The target is the bacterial large ribosomal subunit protein uL6, a ribosomal protein that contacts ribosomal RNA: MSRIGKRPIPIPDKVQVTLAGNQVSVKGPKGELSRELPVGVSVEQVDNMVVVNRDNDSRTSRERHGLCRTLVANMVDGVSSGFSKKLEIIGVGYRAQLKGKTLVMNLGYSNPVEMEPPEGITFEMEGKSNTTVIVSGISKELVGNTAARVRAARPPEPYKGKGVRYDGEQVRRKAGKSGKK
The binder is a 68-residue minibinder built from four helices, and it starts as: DEYEEVIEFAEEYYSEEYVNLVKRIYELMIESGSDIPELFVGLLKSAEGSFDPDELKEILEFILEDEQ

The site centers on a target helix running from R59 to N74. One face of it offers a greasy strip, L67 with T70 and L71, set among the basic residues R59, R62, R64 and R69 and a single acid, E63. Beside it lies a second patch with K140, E141, N145, A148 and R151, and Y166, E169 and R172 sit at the edge. The starting binder meets the strip with side chains such as L39, F51 and I59, and the basic residues with acids such as E31, D35 and E58. All structures and outcomes here are computed, not measured; they are what a prediction model expects, and real binding may differ.

Position 55 is in the binder's helix 4, where E55 rests against the target's T70 and forms a salt bridge with K140. The first mutant makes the edit E to D, which keeps the charge on a shorter side chain. If you have a moment, does this give the target a stronger partner than the starting design?

Yes, a stronger partner, by prediction. D55 keeps both the T70 contact and the K140 salt bridge, while the binder's F51 adds a contact with L71. Several bonds elsewhere disappear, including E12's salt bridge with R172, so the contacts don't really explain the gain; the shorter acid may simply fit better. D55 joins the working design.

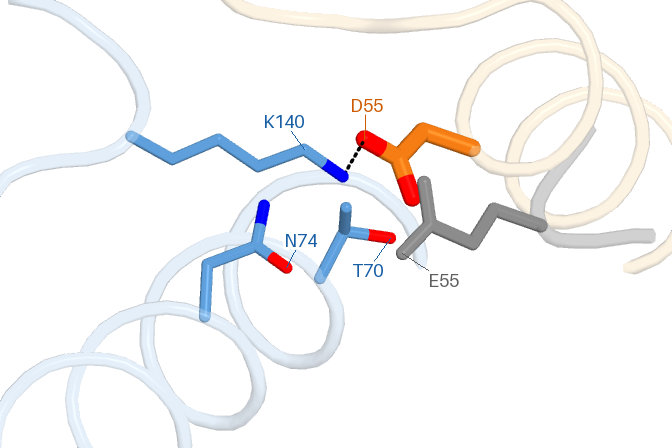
E to D at position 55, with the target's T70, N74 and K140; the old side chain is gray, the new one orange and the target's residues blue. These views use one predicted model apiece and draw its polar contacts as dashes; some don't hold up in repeat predictions, and the text doesn't count them.

Position 48 is in the loop after helix 3. In the working design, E48 touches the target through its backbone, which hydrogen-bonds to the backbone of N145. The next mutant changes E to Q, removing the charge but keeping a similar size and a polar end. Does binding survive this edit intact?

Yes, intact: predicted affinity stays about the same. Q48 has no steady contact with the target, and the bond to N145 is gone. The binder's Y13 picks up A148 and a backbone hydrogen bond to Y166, which may offset the loss. The working design keeps E48.

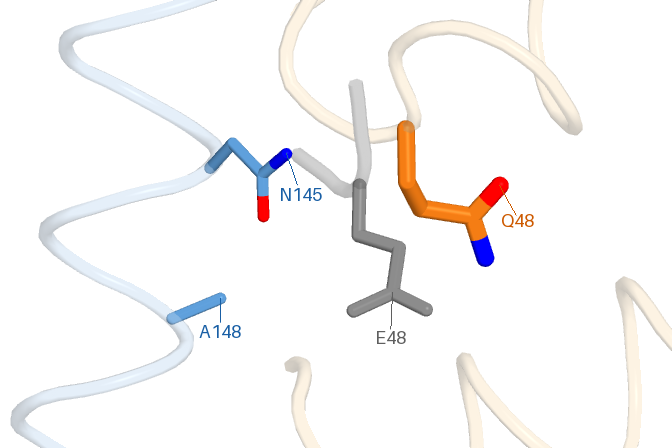
E to Q at position 48, with the target's N145 and A148.

The same loop position can also take a very different residue. This mutant changes E48 to P, trading a flexible, charged side chain for a stiff, uncharged ring, with the same backbone bond to N145 at stake. Claim: this mutant and the working design bind the target about equally. True or false?

False; the mutant is predicted to bind better. The backbone bond is lost here too, but P48 rests directly against N145. Y13 again gains A148 and Y166, and Y14 gains a backbone bond to R151. Since Q also removes the charge without helping, losing the charge is probably not the reason; proline's stiffness and its direct contact are likelier ones. P48 is carried forward.

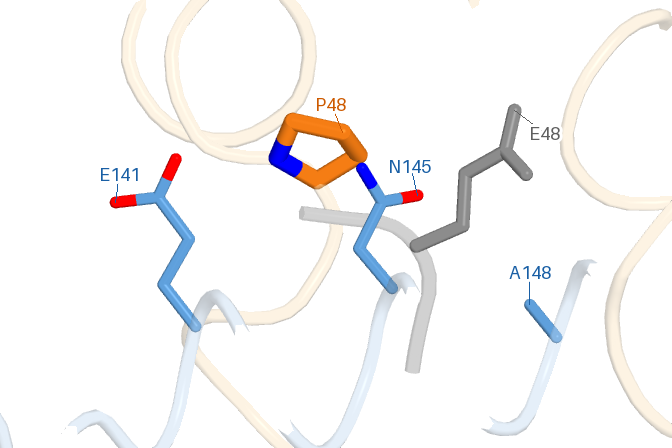
E to P at position 48, with the target's E141, N145 and A148.

Position 59 is in helix 4, where I59 lies against the greasy strip at L67 and T70. The edit is I to F, a larger, flat aromatic side chain. What is your verdict: a help, a hindrance, or neither for binding the target?

A hindrance, and a large one by prediction. F59 still reaches L67 but exchanges T70 for E63. Nearby, M29 loses L67 and E31 loses its salt bridge with R59. The aromatic ring is probably too bulky for this spot. I59 stays.

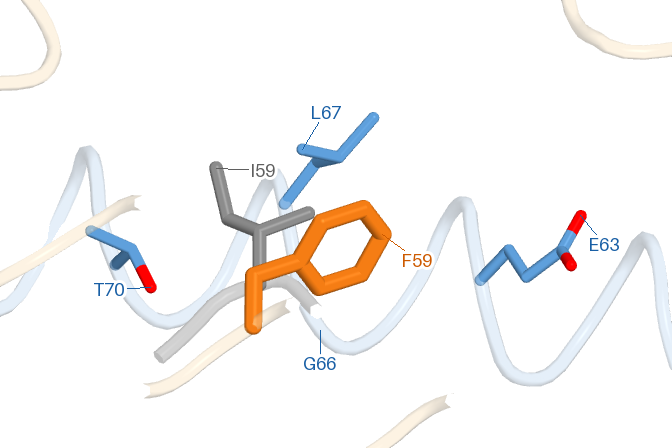
I to F at position 59, with the target's E63, G66, L67 and T70.

Position 50 is in the loop leading to helix 4. S50 only grazes the target's L71, N74, K140 and E141. The edit is S to A, which removes a small polar group. Rate it as positive, negative, or null for affinity.

Null, most likely. A50 settles against E141, while a few contacts made by Y13, Y14 and E16 drop out. A side chain that does so little to begin with probably has little to lose. S50 stays.

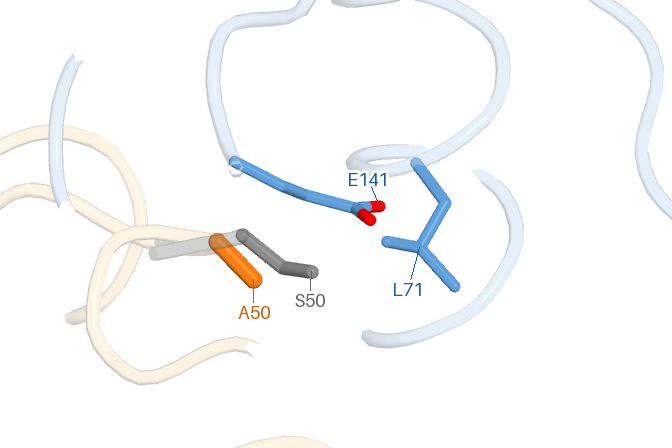
S to A at position 50, with the target's L71 and E141.

Position 28 is in helix 2, where L28 has only light contact with R59 and E63. The edit is L to N, greasy to polar. Were the binder to carry it, how would it fare against the target relative to the working design?

Likely worse. N28 does gain a hydrogen bond to R59, and S34 gains one to E63, but Y14 loses its bond to R151 and S15 loses Y166 and E169. One new polar bond apparently doesn't repay the loss of a greasy side chain here. L28 stays.

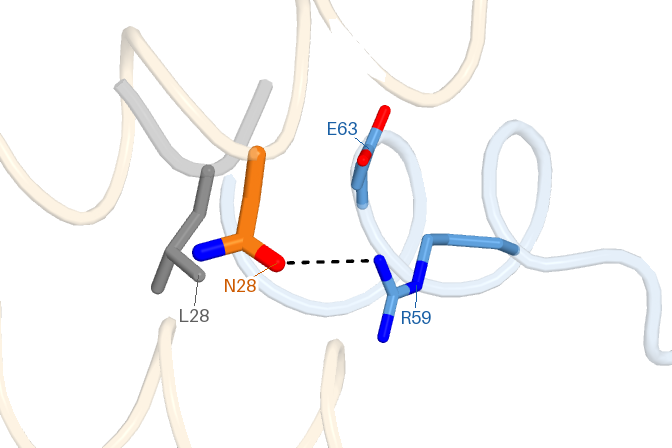
L to N at position 28, with the target's R59 and E63.

Now three edits arrive together. In helix 3, I36 touches T60, E63 and R64 and changes to V, while L43 touches L71 and changes to I. In helix 4, E61 only brushes R7 and changes to D. Could you check whether this mutant is a stronger partner for the target than the working design?

Yes, a stronger partner, according to the model. Yet the contacts thin out: V36 keeps E63 and R64 but drops T60, I43 merely skims L71, and D61 has no steady contact. So the contacts don't explain the gain, and the three edits can't be told apart here. What they share is restraint, since each keeps the character of the residue it replaces. All three join the working design.

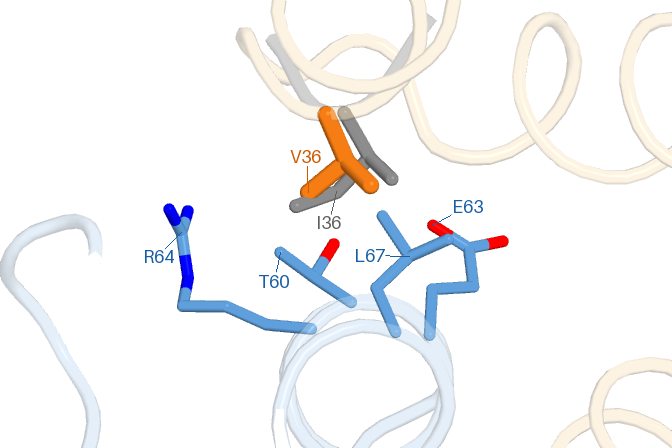
I to V at position 36, with the target's T60, E63, R64 and L67.

Another triple follows. A47, in the loop after helix 3, rests against E141 and changes to D. In helix 4, D55 touches T70, hydrogen-bonds to N74 and pairs with K140, and it changes to I; E58 forms a salt bridge with R69 and changes to N. Does binding survive these edits intact?

No, it weakens greatly in the prediction. The model cannot place any of the three new residues against the target with confidence. Two acids that pair with basic residues are gone, and a new one appears near the acidic E141, so lost charge pairing is a reasonable suspect, though no single edit can be blamed. None is kept.

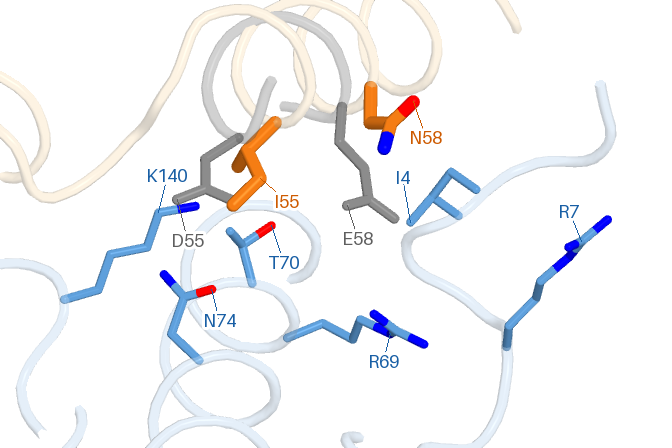
D to I at position 55 and E to N at position 58, with the target's I4, R7, R69, T70, N74 and K140.

The next mutant also combines three edits. In helix 1, E12 makes a backbone hydrogen bond to R151 and changes to P. In helix 3, I43 skims L71 and changes to Q. In the loop, S50 grazes L71, N74, K140 and E141 and changes to D. Claim: this mutant and the working design bind the target about equally. True or false?

False; the mutant is predicted to bind far worse. P12 loses its bond and only skims R151, Q43 gains little beyond a brush with R35, and D50 sits near E141, where like charges repel. Bonds from Y13 and Y14 vanish as well. Proline is also a poor fit within most helices, but the edits can't be separated. All three are dropped.

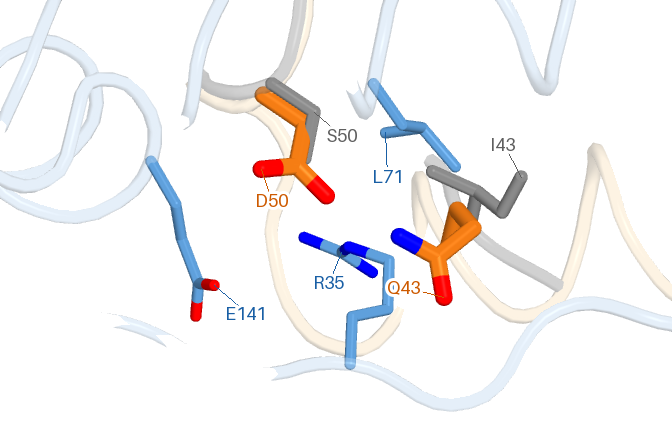
S to D at position 50 and I to Q at position 43, with the target's R35, L71 and E141.

Position 40 is in helix 3, where F40 lies against L67. The edit is F to Y, which keeps the ring and adds a hydroxyl group. Would you call it a help, a hindrance, or neither?

Neither, really: predicted binding is about the same. Y40 still covers L67, and the only listed loss is I63's contact with R59. The aromatic ring probably does the work, with the hydroxyl tolerated. F40 stays.

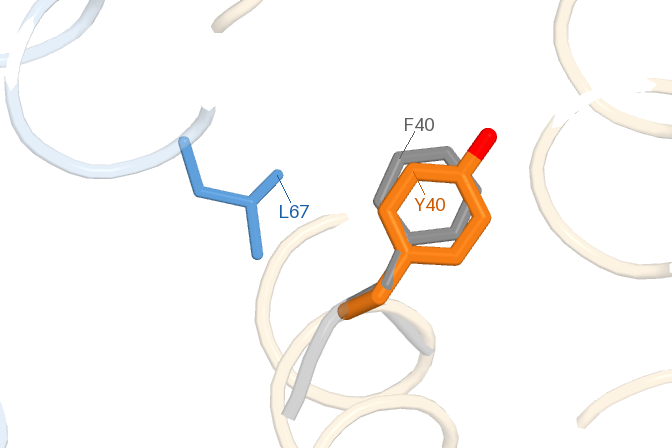
F to Y at position 40, with the target's L67.

Position 51 is in the loop before helix 4, where F51 covers L67, T70 and L71 together. The edit is F to V, greasy but much smaller. Positive, negative, or null for affinity?

Negative, most likely. V51 only skims T70 and L71 and no longer reaches L67. I43 moves onto L67, but M29 leaves it. The smaller side chain probably leaves part of the strip uncovered. F51 stays.

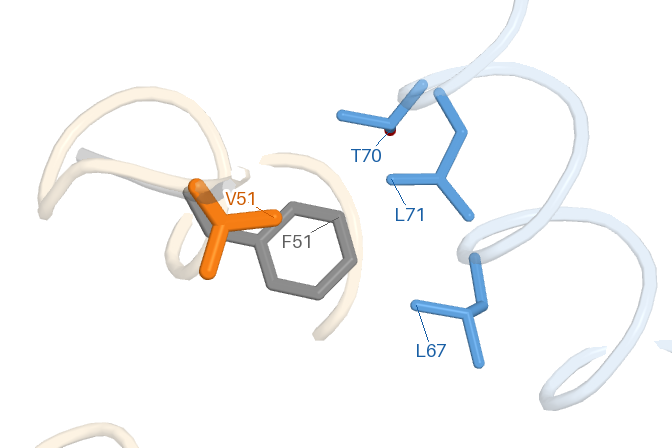
F to V at position 51, with the target's L67, T70 and L71.

A47 returns, still resting against E141. This time it changes to R, long and positively charged. With this edit, how would the binder fare against the target relative to the working design?

Likely on par. R47 forms a salt bridge with E141 but also sits near the target's R35, another positive charge. Y14 loses its bond to G144, and G49 loses one to N145. The gain and the costs plausibly cancel. A47 stays.

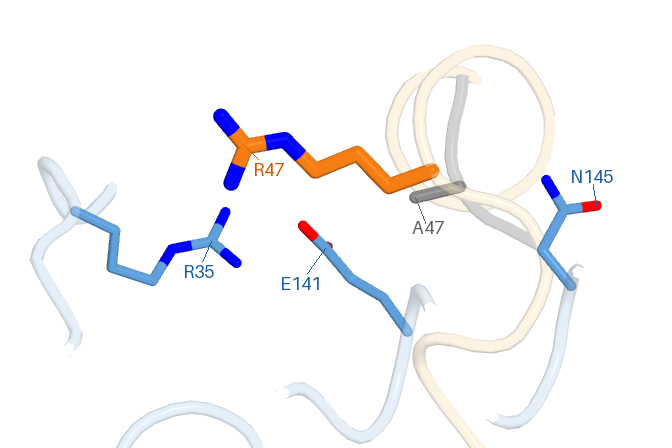
A to R at position 47, with the target's R35, E141 and N145.

Three more edits come together. In helix 2, E16 lightly touches R172 and changes to L, while S32 hydrogen-bonds to E63 and changes to A. In helix 3, D35 forms a salt bridge with R64 and changes to E. Does this make a stronger partner for the target than the working design?

No, a weaker one, the model predicts. L16 now rests against R172 and A32 against R59, but the bond to E63 is gone and E35 has no steady contact. Losing the polar partners of E63 and R64 may matter, though the edits aren't isolated. None is kept.

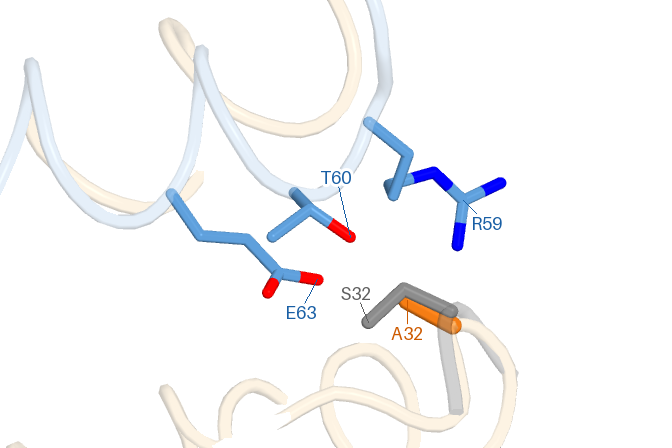
S to A at position 32, with the target's R59, T60 and E63.

Position 29 is in helix 2, where M29 touches both E63 and L67. The edit is M to R, which places a positive charge beside the acidic E63. Does binding survive it intact?

No, it weakens, and by a wide margin in the prediction. R29 does form the salt bridge with E63, but its contact with L67 is gone, as are bonds from E12 and Y14. Greasy cover over L67 is probably worth more here than the new charge pair. M29 stays.

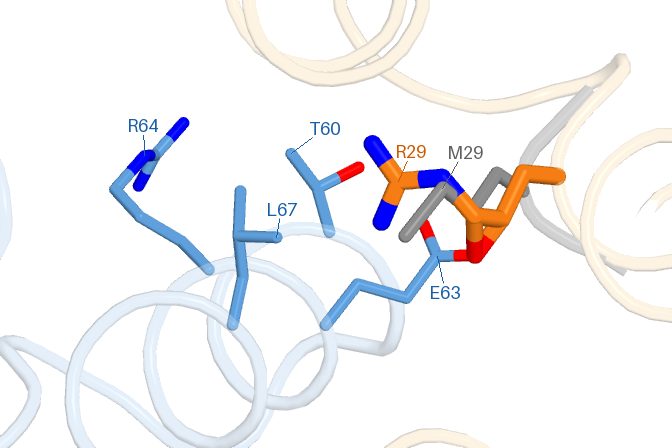
M to R at position 29, with the target's T60, E63, R64 and L67.

Position 61 is in helix 4, where D61 has no steady contact. The edit is D back to E. Claim: this mutant and the working design bind the target about equally. True or false?

True, about equally, by prediction. E61 gains a salt bridge with R7, yet this brings no visible benefit; a single charge pair may add little here. It also suggests that D61 contributes little to the earlier triple's gain, which leaves V36 and I43 as the likelier sources. D61 stays.

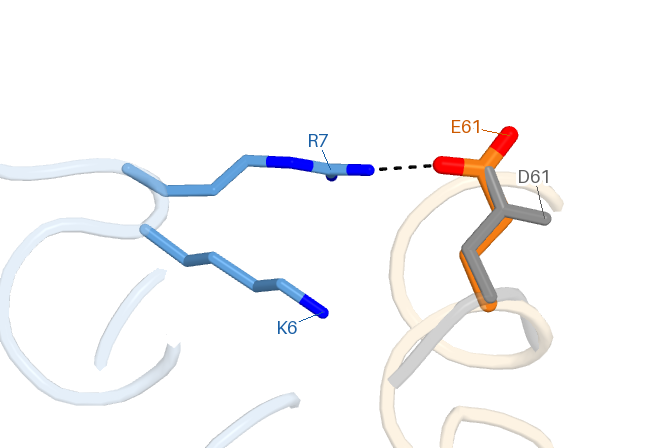
D to E at position 61, with the target's K6 and R7.

One more triple remains to be judged. In helix 3, F40 covers L67 and changes to D. In the loop, F51 covers L67, T70 and L71 and changes to L. In helix 4, I63 touches R59 and E63, with a backbone hydrogen bond to R62, and changes to Q. Your verdict: a help, a hindrance, or neither?

A hindrance, and again a large one in the prediction. D40 pairs with R64 but sits near the like-charged E63, and L51 keeps only L67. Q63 retains all of I63's listed contacts. The loss of two aromatic rings from the strip is a plausible cause, but the edits come as a set. None is kept.

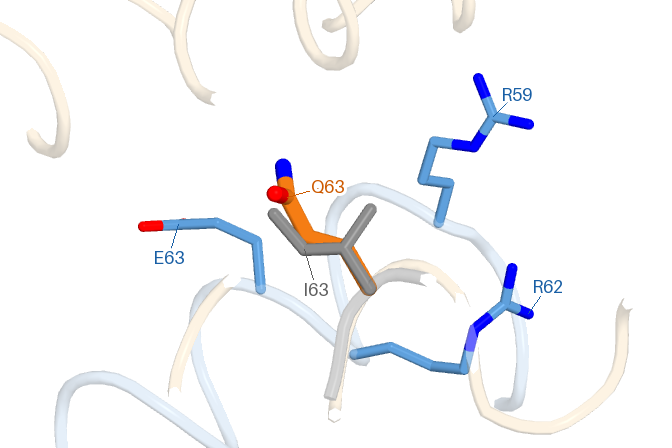
I to Q at position 63, with the target's R59, R62 and E63.

The best design overall is therefore the one carrying D55, P48, V36, I43 and D61, and it is predicted to bind far better than the start: DEYEEVIEFAEEYYSEEYVNLVKRIYELMIESGSDVPELFVGILKSAPGSFDPDDLKEILDFILEDEQ

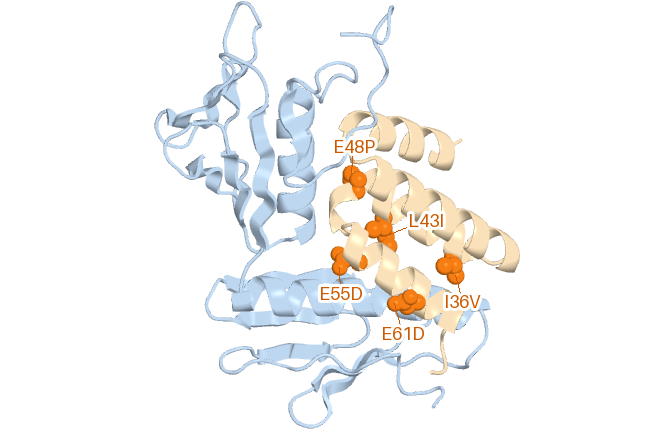
The whole final complex, with the target in pale blue, the binder in pale orange and the side chains that differ from the start as orange spheres.

What does this target want from a binder? The predictions favor, above all, greasy cover over L67, T70 and L71. Position 51 wants a large aromatic, since V is weaker there. Position 40 accepts F or Y. Position 59 wants I rather than the bulkier F, and position 29 wants M rather than a charged R. At position 28, L is favored over N even though N finds a hydrogen bond.

Around that strip, the basic residues call for acids. D at position 55, facing K140, is the best-supported choice, while E58 facing R69 and D35 facing R64 look useful but are only tested alongside other edits. In the loop near N145, P at position 48 is favored over both E and Q. Positions 47, 50 and 61 tolerate single changes, so they offer less to gain.

The predictions advise against giving up greasy contact for a lone polar bond or salt bridge, as at positions 28 and 29. They also suggest caution about placing acids near E141 or E63, although those edits are only tried in combination. And a new contact is not proof of a better design: several mutants here gain one and are still predicted to bind no better, or worse.